# Side-chain requirements of a minibinder against a CHCH domain-containing protein

The target was a CHCH domain-containing protein from Dictyosteliales: MSSSNNSSGFVKNENRRPPPTMCDSVRAASLKCSETNSKYDCKIFFEAATKCRSEKTKLDDEEKTIKKYLNDELTEPQRISLQNRIDEIKSIKSKQYPVPN

The starting design was a helical minibinder of 94 residues: MSELENVLRLLREQAKELRRIARETPDPEERRSLERMAETWVFMGEIALRKYRKGGDRSLPGEVRRLRRFLARISPESRRALLRALRRARRARR

The site lay mainly on two target helices, where I66, Y69 and L82 offered packing surfaces among charged and polar residues such as E62, Q78, R85 and E88. Binder helix 2 contacted both helices and their connecting loop, while helix 3 met the target between D61 and Y69.

No binder was made or assayed; all structures and outcomes were computed. A script chose each substitution and applied it to the reference, the best design up to that point.

## Helix 2 near the target's connecting loop

The I47L variant looked like a step backward in predicted binding. Binder I47 had packed against target Y69, D72, L74 and Q78. The leucine variant could not be placed reliably, but since the two side chains are isomers, shape probably mattered beyond hydrophobicity alone.

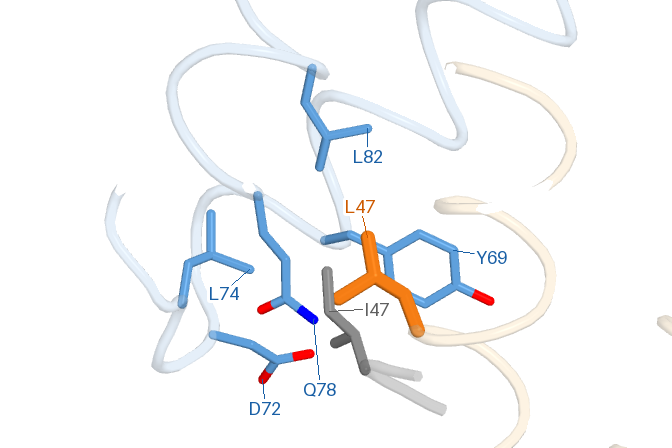
I47L, with the old side chain in gray, the new one in orange, and target Y69, D72, L74, Q78 and L82 in blue. Only one of the repeated predictions is pictured each time, with dashes for its possible hydrogen bonds; the text goes by what most predictions agree on, which may be fewer bonds.

E46T made the binder inferior to the reference in modelled binding. Binder E46 had formed a hydrogen bond with target Q78. Threonine may be too short to reach that amide and is less favorable in a helix, although no dependable pose was available to check this.

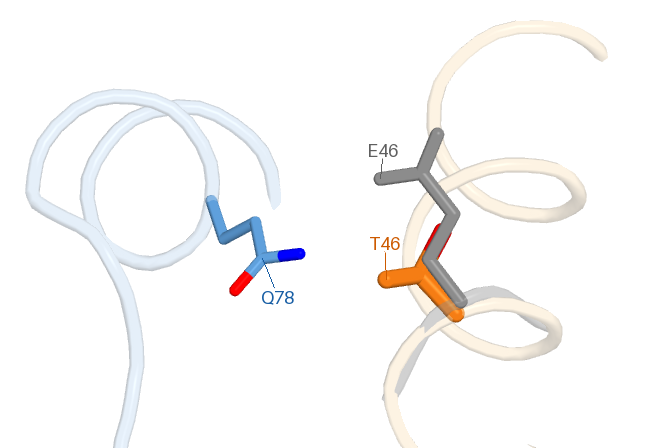
E46T laid onto the earlier design's pose, beside target Q78.

## Helices 3 and 4 and the surroundings of target Y69

In this binder, I74Y boosted predicted binding and was carried forward. The isoleucine on helix 3 had made no persistent target contact, whereas tyrosine packed against target K58 and hydrogen-bonded to its backbone and to target E62. A long ring with a polar tip plausibly suited this charged patch. Helix 4 also gained a salt bridge from binder R79 to target E62, and packing against target Y97 and P98.

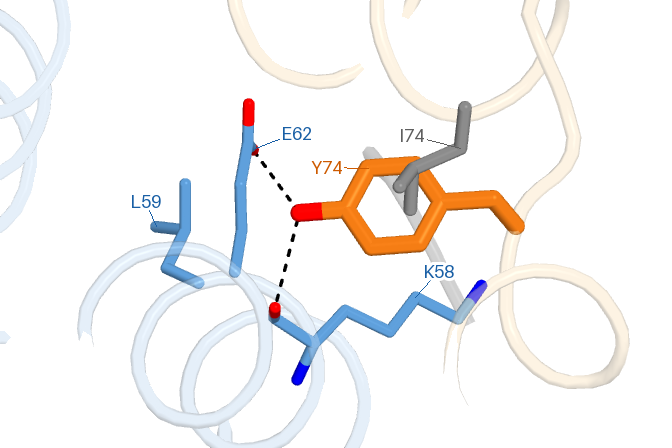
I74Y with target K58, L59 and E62.

Engineered into the new reference, L67A greatly loosened computed binding. Binder L67, on helix 3, had rested against target Y69. The alanine variant had no reliable pose, but a methyl group was probably too small to support the tyrosine ring.

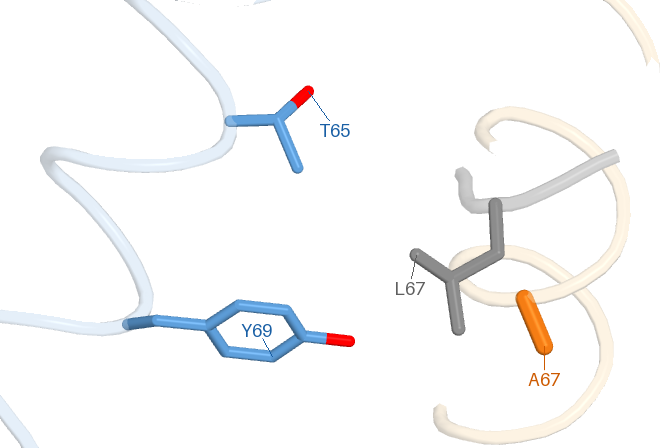
L67A with target T65 and Y69.

Predicted binding after L86T was, tentatively, unchanged. Binder L86, on helix 4, had touched target I92, while the smaller threonine found no lasting partner. That hydrophobic contact appeared dispensable.

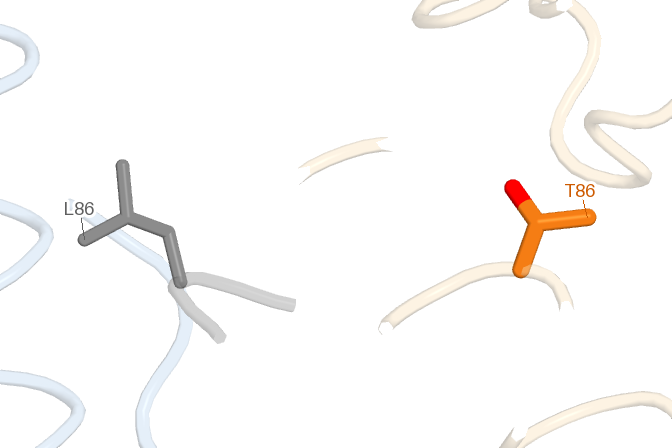
L86T, with the old binder laid onto the new pose and no target residue near enough to draw.

The I47T variant looked like a large step backward in the predictions. Binder I47 had lain against target Y69, D72 and L74, and the variant's placement was uncertain. Threonine keeps the β-branch but is smaller and polar, so this result and I47L together suggested a need for both shape and nonpolar bulk.

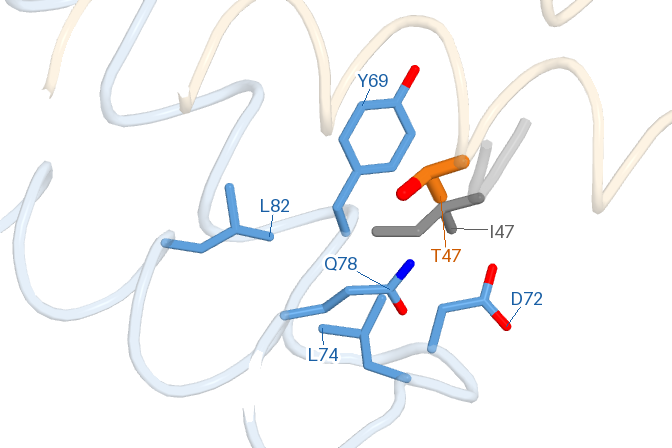
I47T with target Y69, D72, L74, Q78 and L82.

L86W left the binder on par with the reference in expected affinity. Tryptophan exchanged leucine's contact with target I92 for packing against Y97 and P98 in the target's terminal loop. Aromatic rings often pair well with tyrosine and proline, but here the exchange brought no evident benefit.

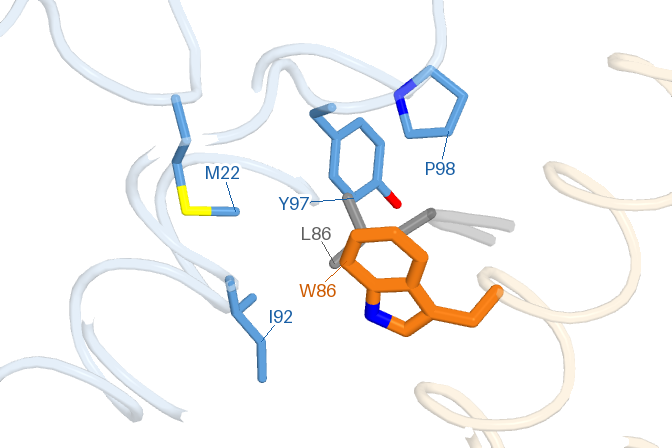
L86W with target M22, I92, Y97 and P98, the old binder laid onto the new pose.

S78Q reduced modelled binding. Binder S78, on helix 4, had hydrogen-bonded to target E55 and K58, and glutamine maintained neither bond. Its longer side chain probably carried the polar group out of position.

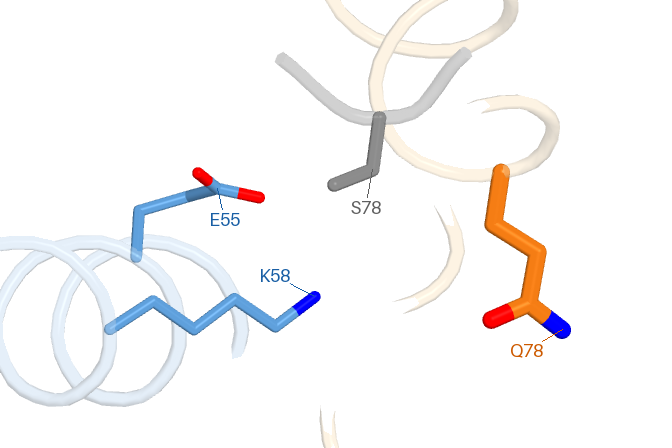
S78Q with target E55 and K58.

Introduced into the reference, Y74L loosened predicted binding. Leucine gave up the tyrosine's packing against target K58 and its hydrogen bonds to the K58 backbone and E62. Like the original isoleucine, it made no stable contact, suggesting that an aliphatic side chain lacked the necessary reach and polarity.

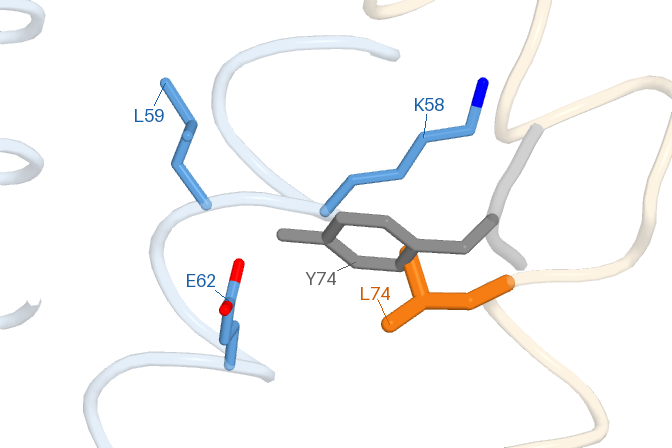
Y74L with target K58, L59 and E62.

## The center of the site and its acidic flank

Computed binding after T40V was improved, and this variant became the reference. On helix 2, valine packed against target I66, L82 and R85 just as threonine had. Replacing a hydroxyl with a methyl preserved the shape and probably lowered the cost of burial among these hydrocarbon surfaces. Elsewhere, binder Y74 lost its packing against target K58.

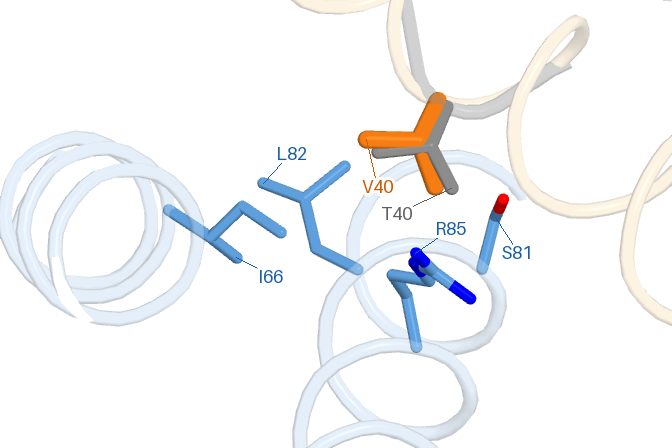
T40V with target I66, S81, L82 and R85.

The F70E variant looked like a major setback for predicted affinity. Binder F70, on helix 3, had lain against target E62, whereas glutamate only grazed target D61, E62 and T65. Both the missing ring and a negative charge beside acidic residues could have contributed.

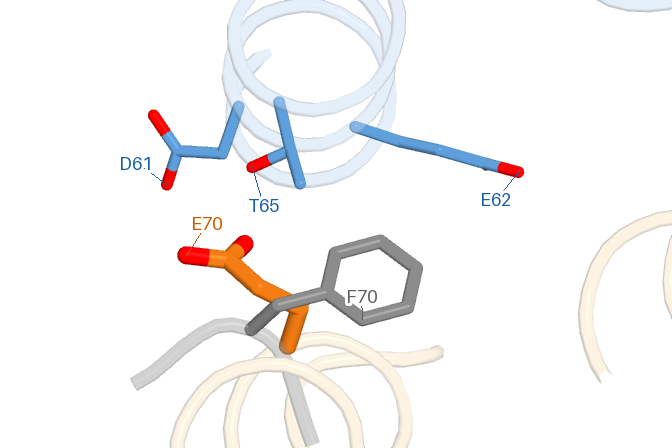
F70E with target D61, E62 and T65.

In modelled binding, R73F was level with the reference. This helix 3 position traded a salt bridge with target D61 for packing against target K58. Binder R69 took over the pairing with D61, which may have offset the loss.

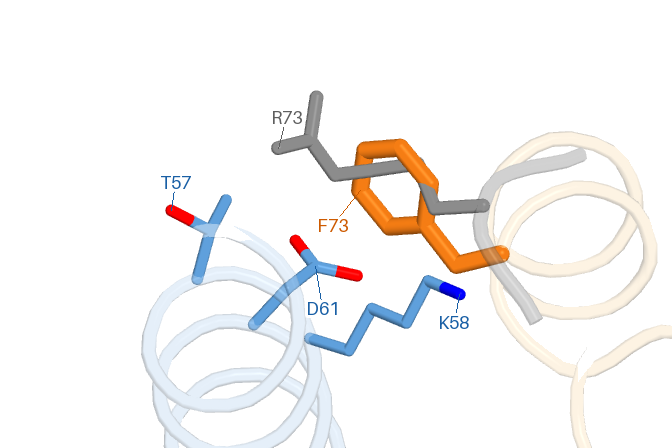
R73F with target T57, K58 and D61.

V40R sharply reduced predicted binding. Arginine lost valine's contacts with target I66 and L82 and lay against target R85, bringing positive charges together. The pose shifted, and hydrogen bonds from helix 2 to target S81 and E88 disappeared. As with T40V, the position seemed to prefer a compact nonpolar group.

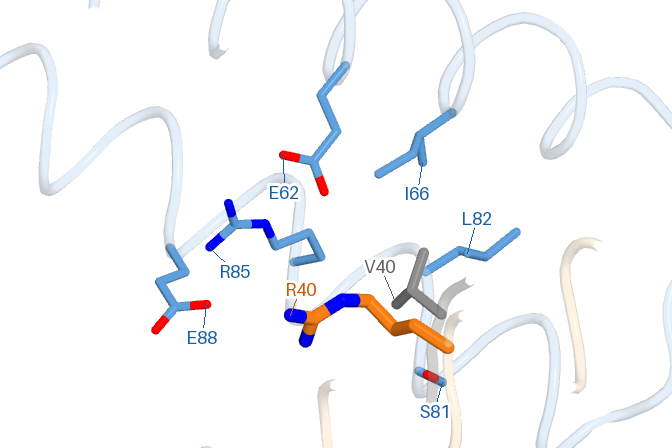
V40R with target E62, I66, S81, L82, R85 and E88.

## The target's C-terminal region, from R85 onward

Placed in the reference, L86M preserved computed binding. Binder L86 now lay against target K95, and the flexible methionine extended this contact to target Q96 and Y97. As with tryptophan, reaching more of the loop gave no net advantage.

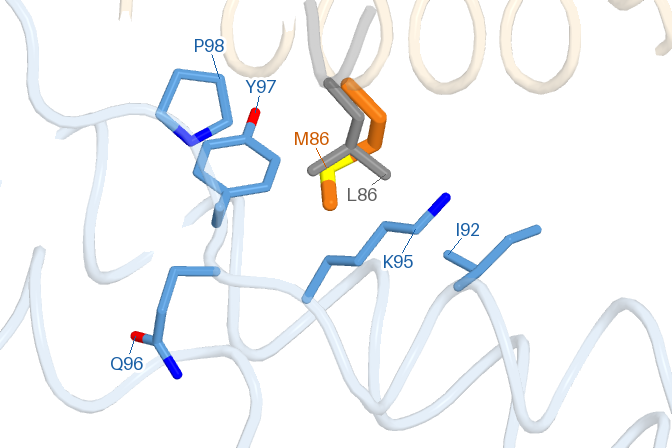
L86M with target I92, K95, Q96, Y97 and P98.

Predicted binding after S33T was, tentatively, reduced. Threonine kept serine's hydrogen bond to target E88 and added packing there, so the local contacts did not explain the result. The β-branch may have disturbed helix 2, and distant contacts were lost, including that of binder E63 with target Y69.

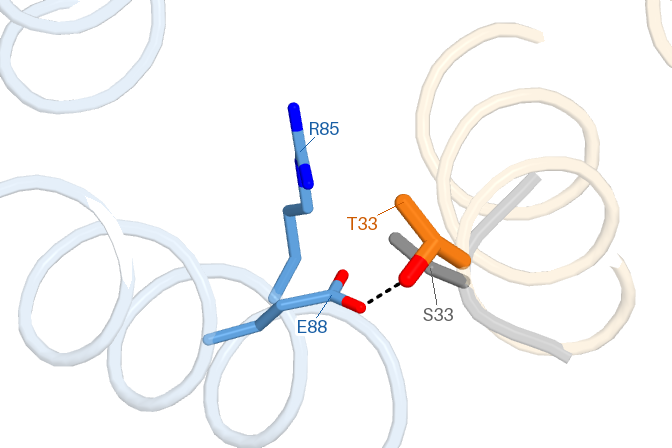
S33T with target R85 and E88.

The L86H variant appeared to make little difference to expected affinity. The more polar histidine lost leucine's contact with target K95 and formed no lasting replacement, again suggesting that binder position 86 contributed little.

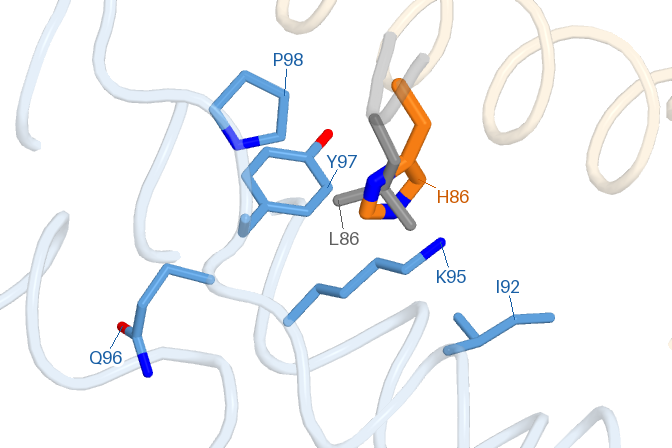
L86H with target I92, K95, Q96, Y97 and P98.

M37Y made the binder far inferior to the reference in predicted binding. Both side chains packed against target R85 from helix 2, but with tyrosine, binder V40 lost contact with target I66 and binder E46 lost its hydrogen bond to target Q78. The rigid ring may have kept the helix from seating as it did with flexible methionine.

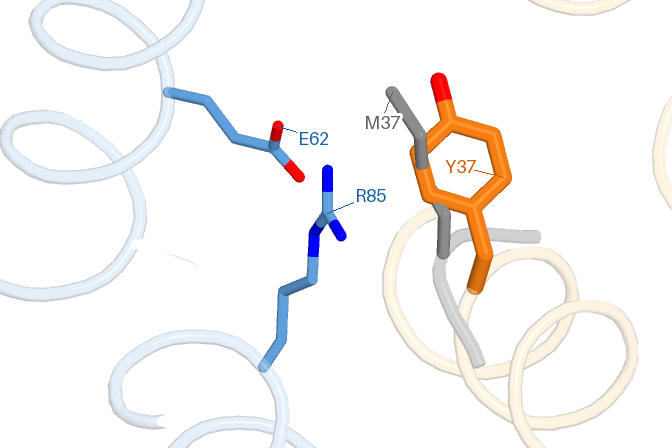
M37Y with target E62 and R85.

R90K did not appreciably alter modelled binding. Binder R90, on helix 4, had been close to the like charge of target K95, whereas lysine made no consistent contact. The substitution kept the positive charge, and any repulsion it relieved was probably minor.

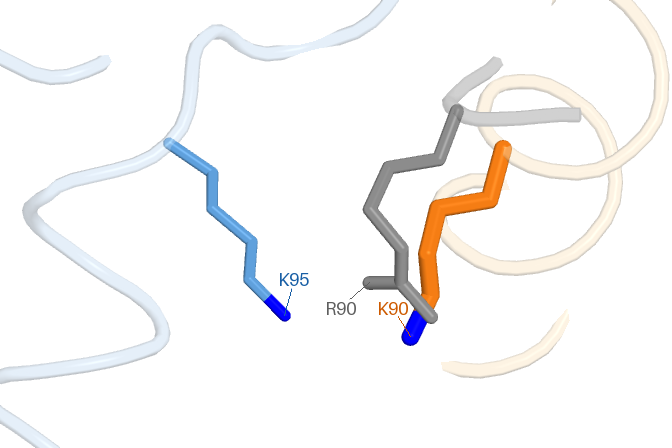
R90K with target K95.

## Helix 3 opposite target Y69

Engineered into the reference, L67F tightened predicted binding and was retained. Phenylalanine kept leucine's contact with target Y69, while binder W41 gained packing and a hydrogen bond with target E62, and binder M44 met target T65. The hydrogen bond from binder E46 to target Q78 was lost. Considered with L67A, this suggested that a larger hydrophobic side chain supported Y69 better and helped seat neighboring helix 2.

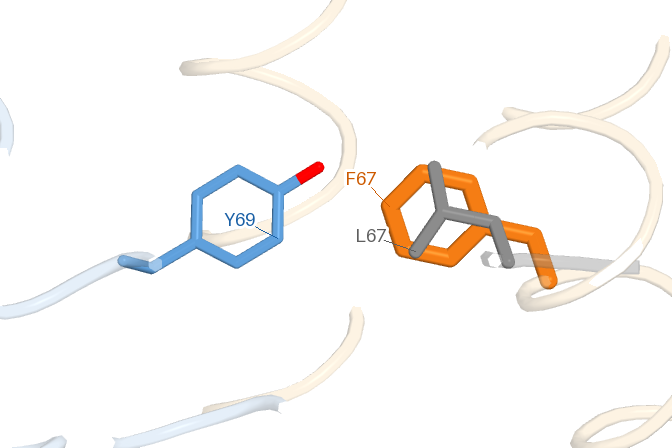
L67F with target Y69.

## The interface as a whole

The best design, T40V+L67F+I74Y, was predicted to bind far better than the starting design, and its interface was modelled with confidence. Its sequence was: MSELENVLRLLREQAKELRRIARETPDPEERRSLERMAEVWVFMGEIALRKYRKGGDRSLPGEVRRFRRFLARYSPESRRALLRALRRARRARR

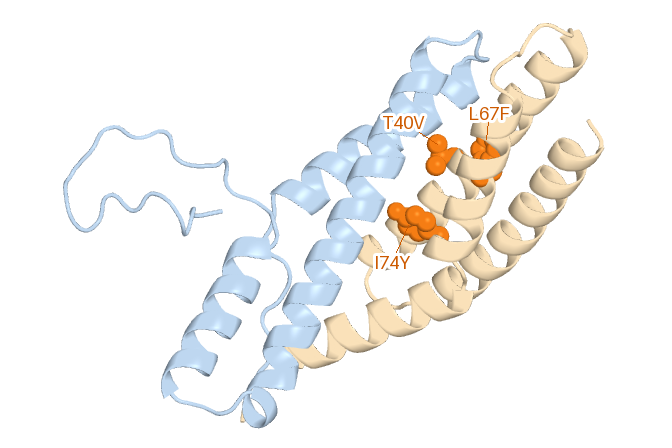
The final complex, with the target in pale blue, the binder in pale orange, and side chains that differ from the start as orange spheres.

The predictions favored a closely fitted hydrophobic center. On the binder, this meant a compact valine at 40 against target I66 and L82, with isoleucine at 47 and phenylalanine at 67 around target Y69. Flexible methionine at 37 and phenylalanine at 70 were worth keeping, although each was compared with only one alternative.

At the margins, the predictions favored polar groups of suitable reach: tyrosine at binder position 74 for target K58 and E62, serines at 33 and 78, and glutamate over threonine at 46. The hydrogen bonds of binder E46 and S78 did not persist in the final model, so their value may lie partly elsewhere. Binder positions 73, 86 and 90 tolerated the substitutions tried but gained nothing from them.

The changes to avoid, by these predictions, were chiefly a smaller side chain at binder position 47 or 67, a bulky ring at 37, and a charge facing its like on the target, whether arginine at 40 beside target R85 or glutamate at 70 beside target D61 and E62.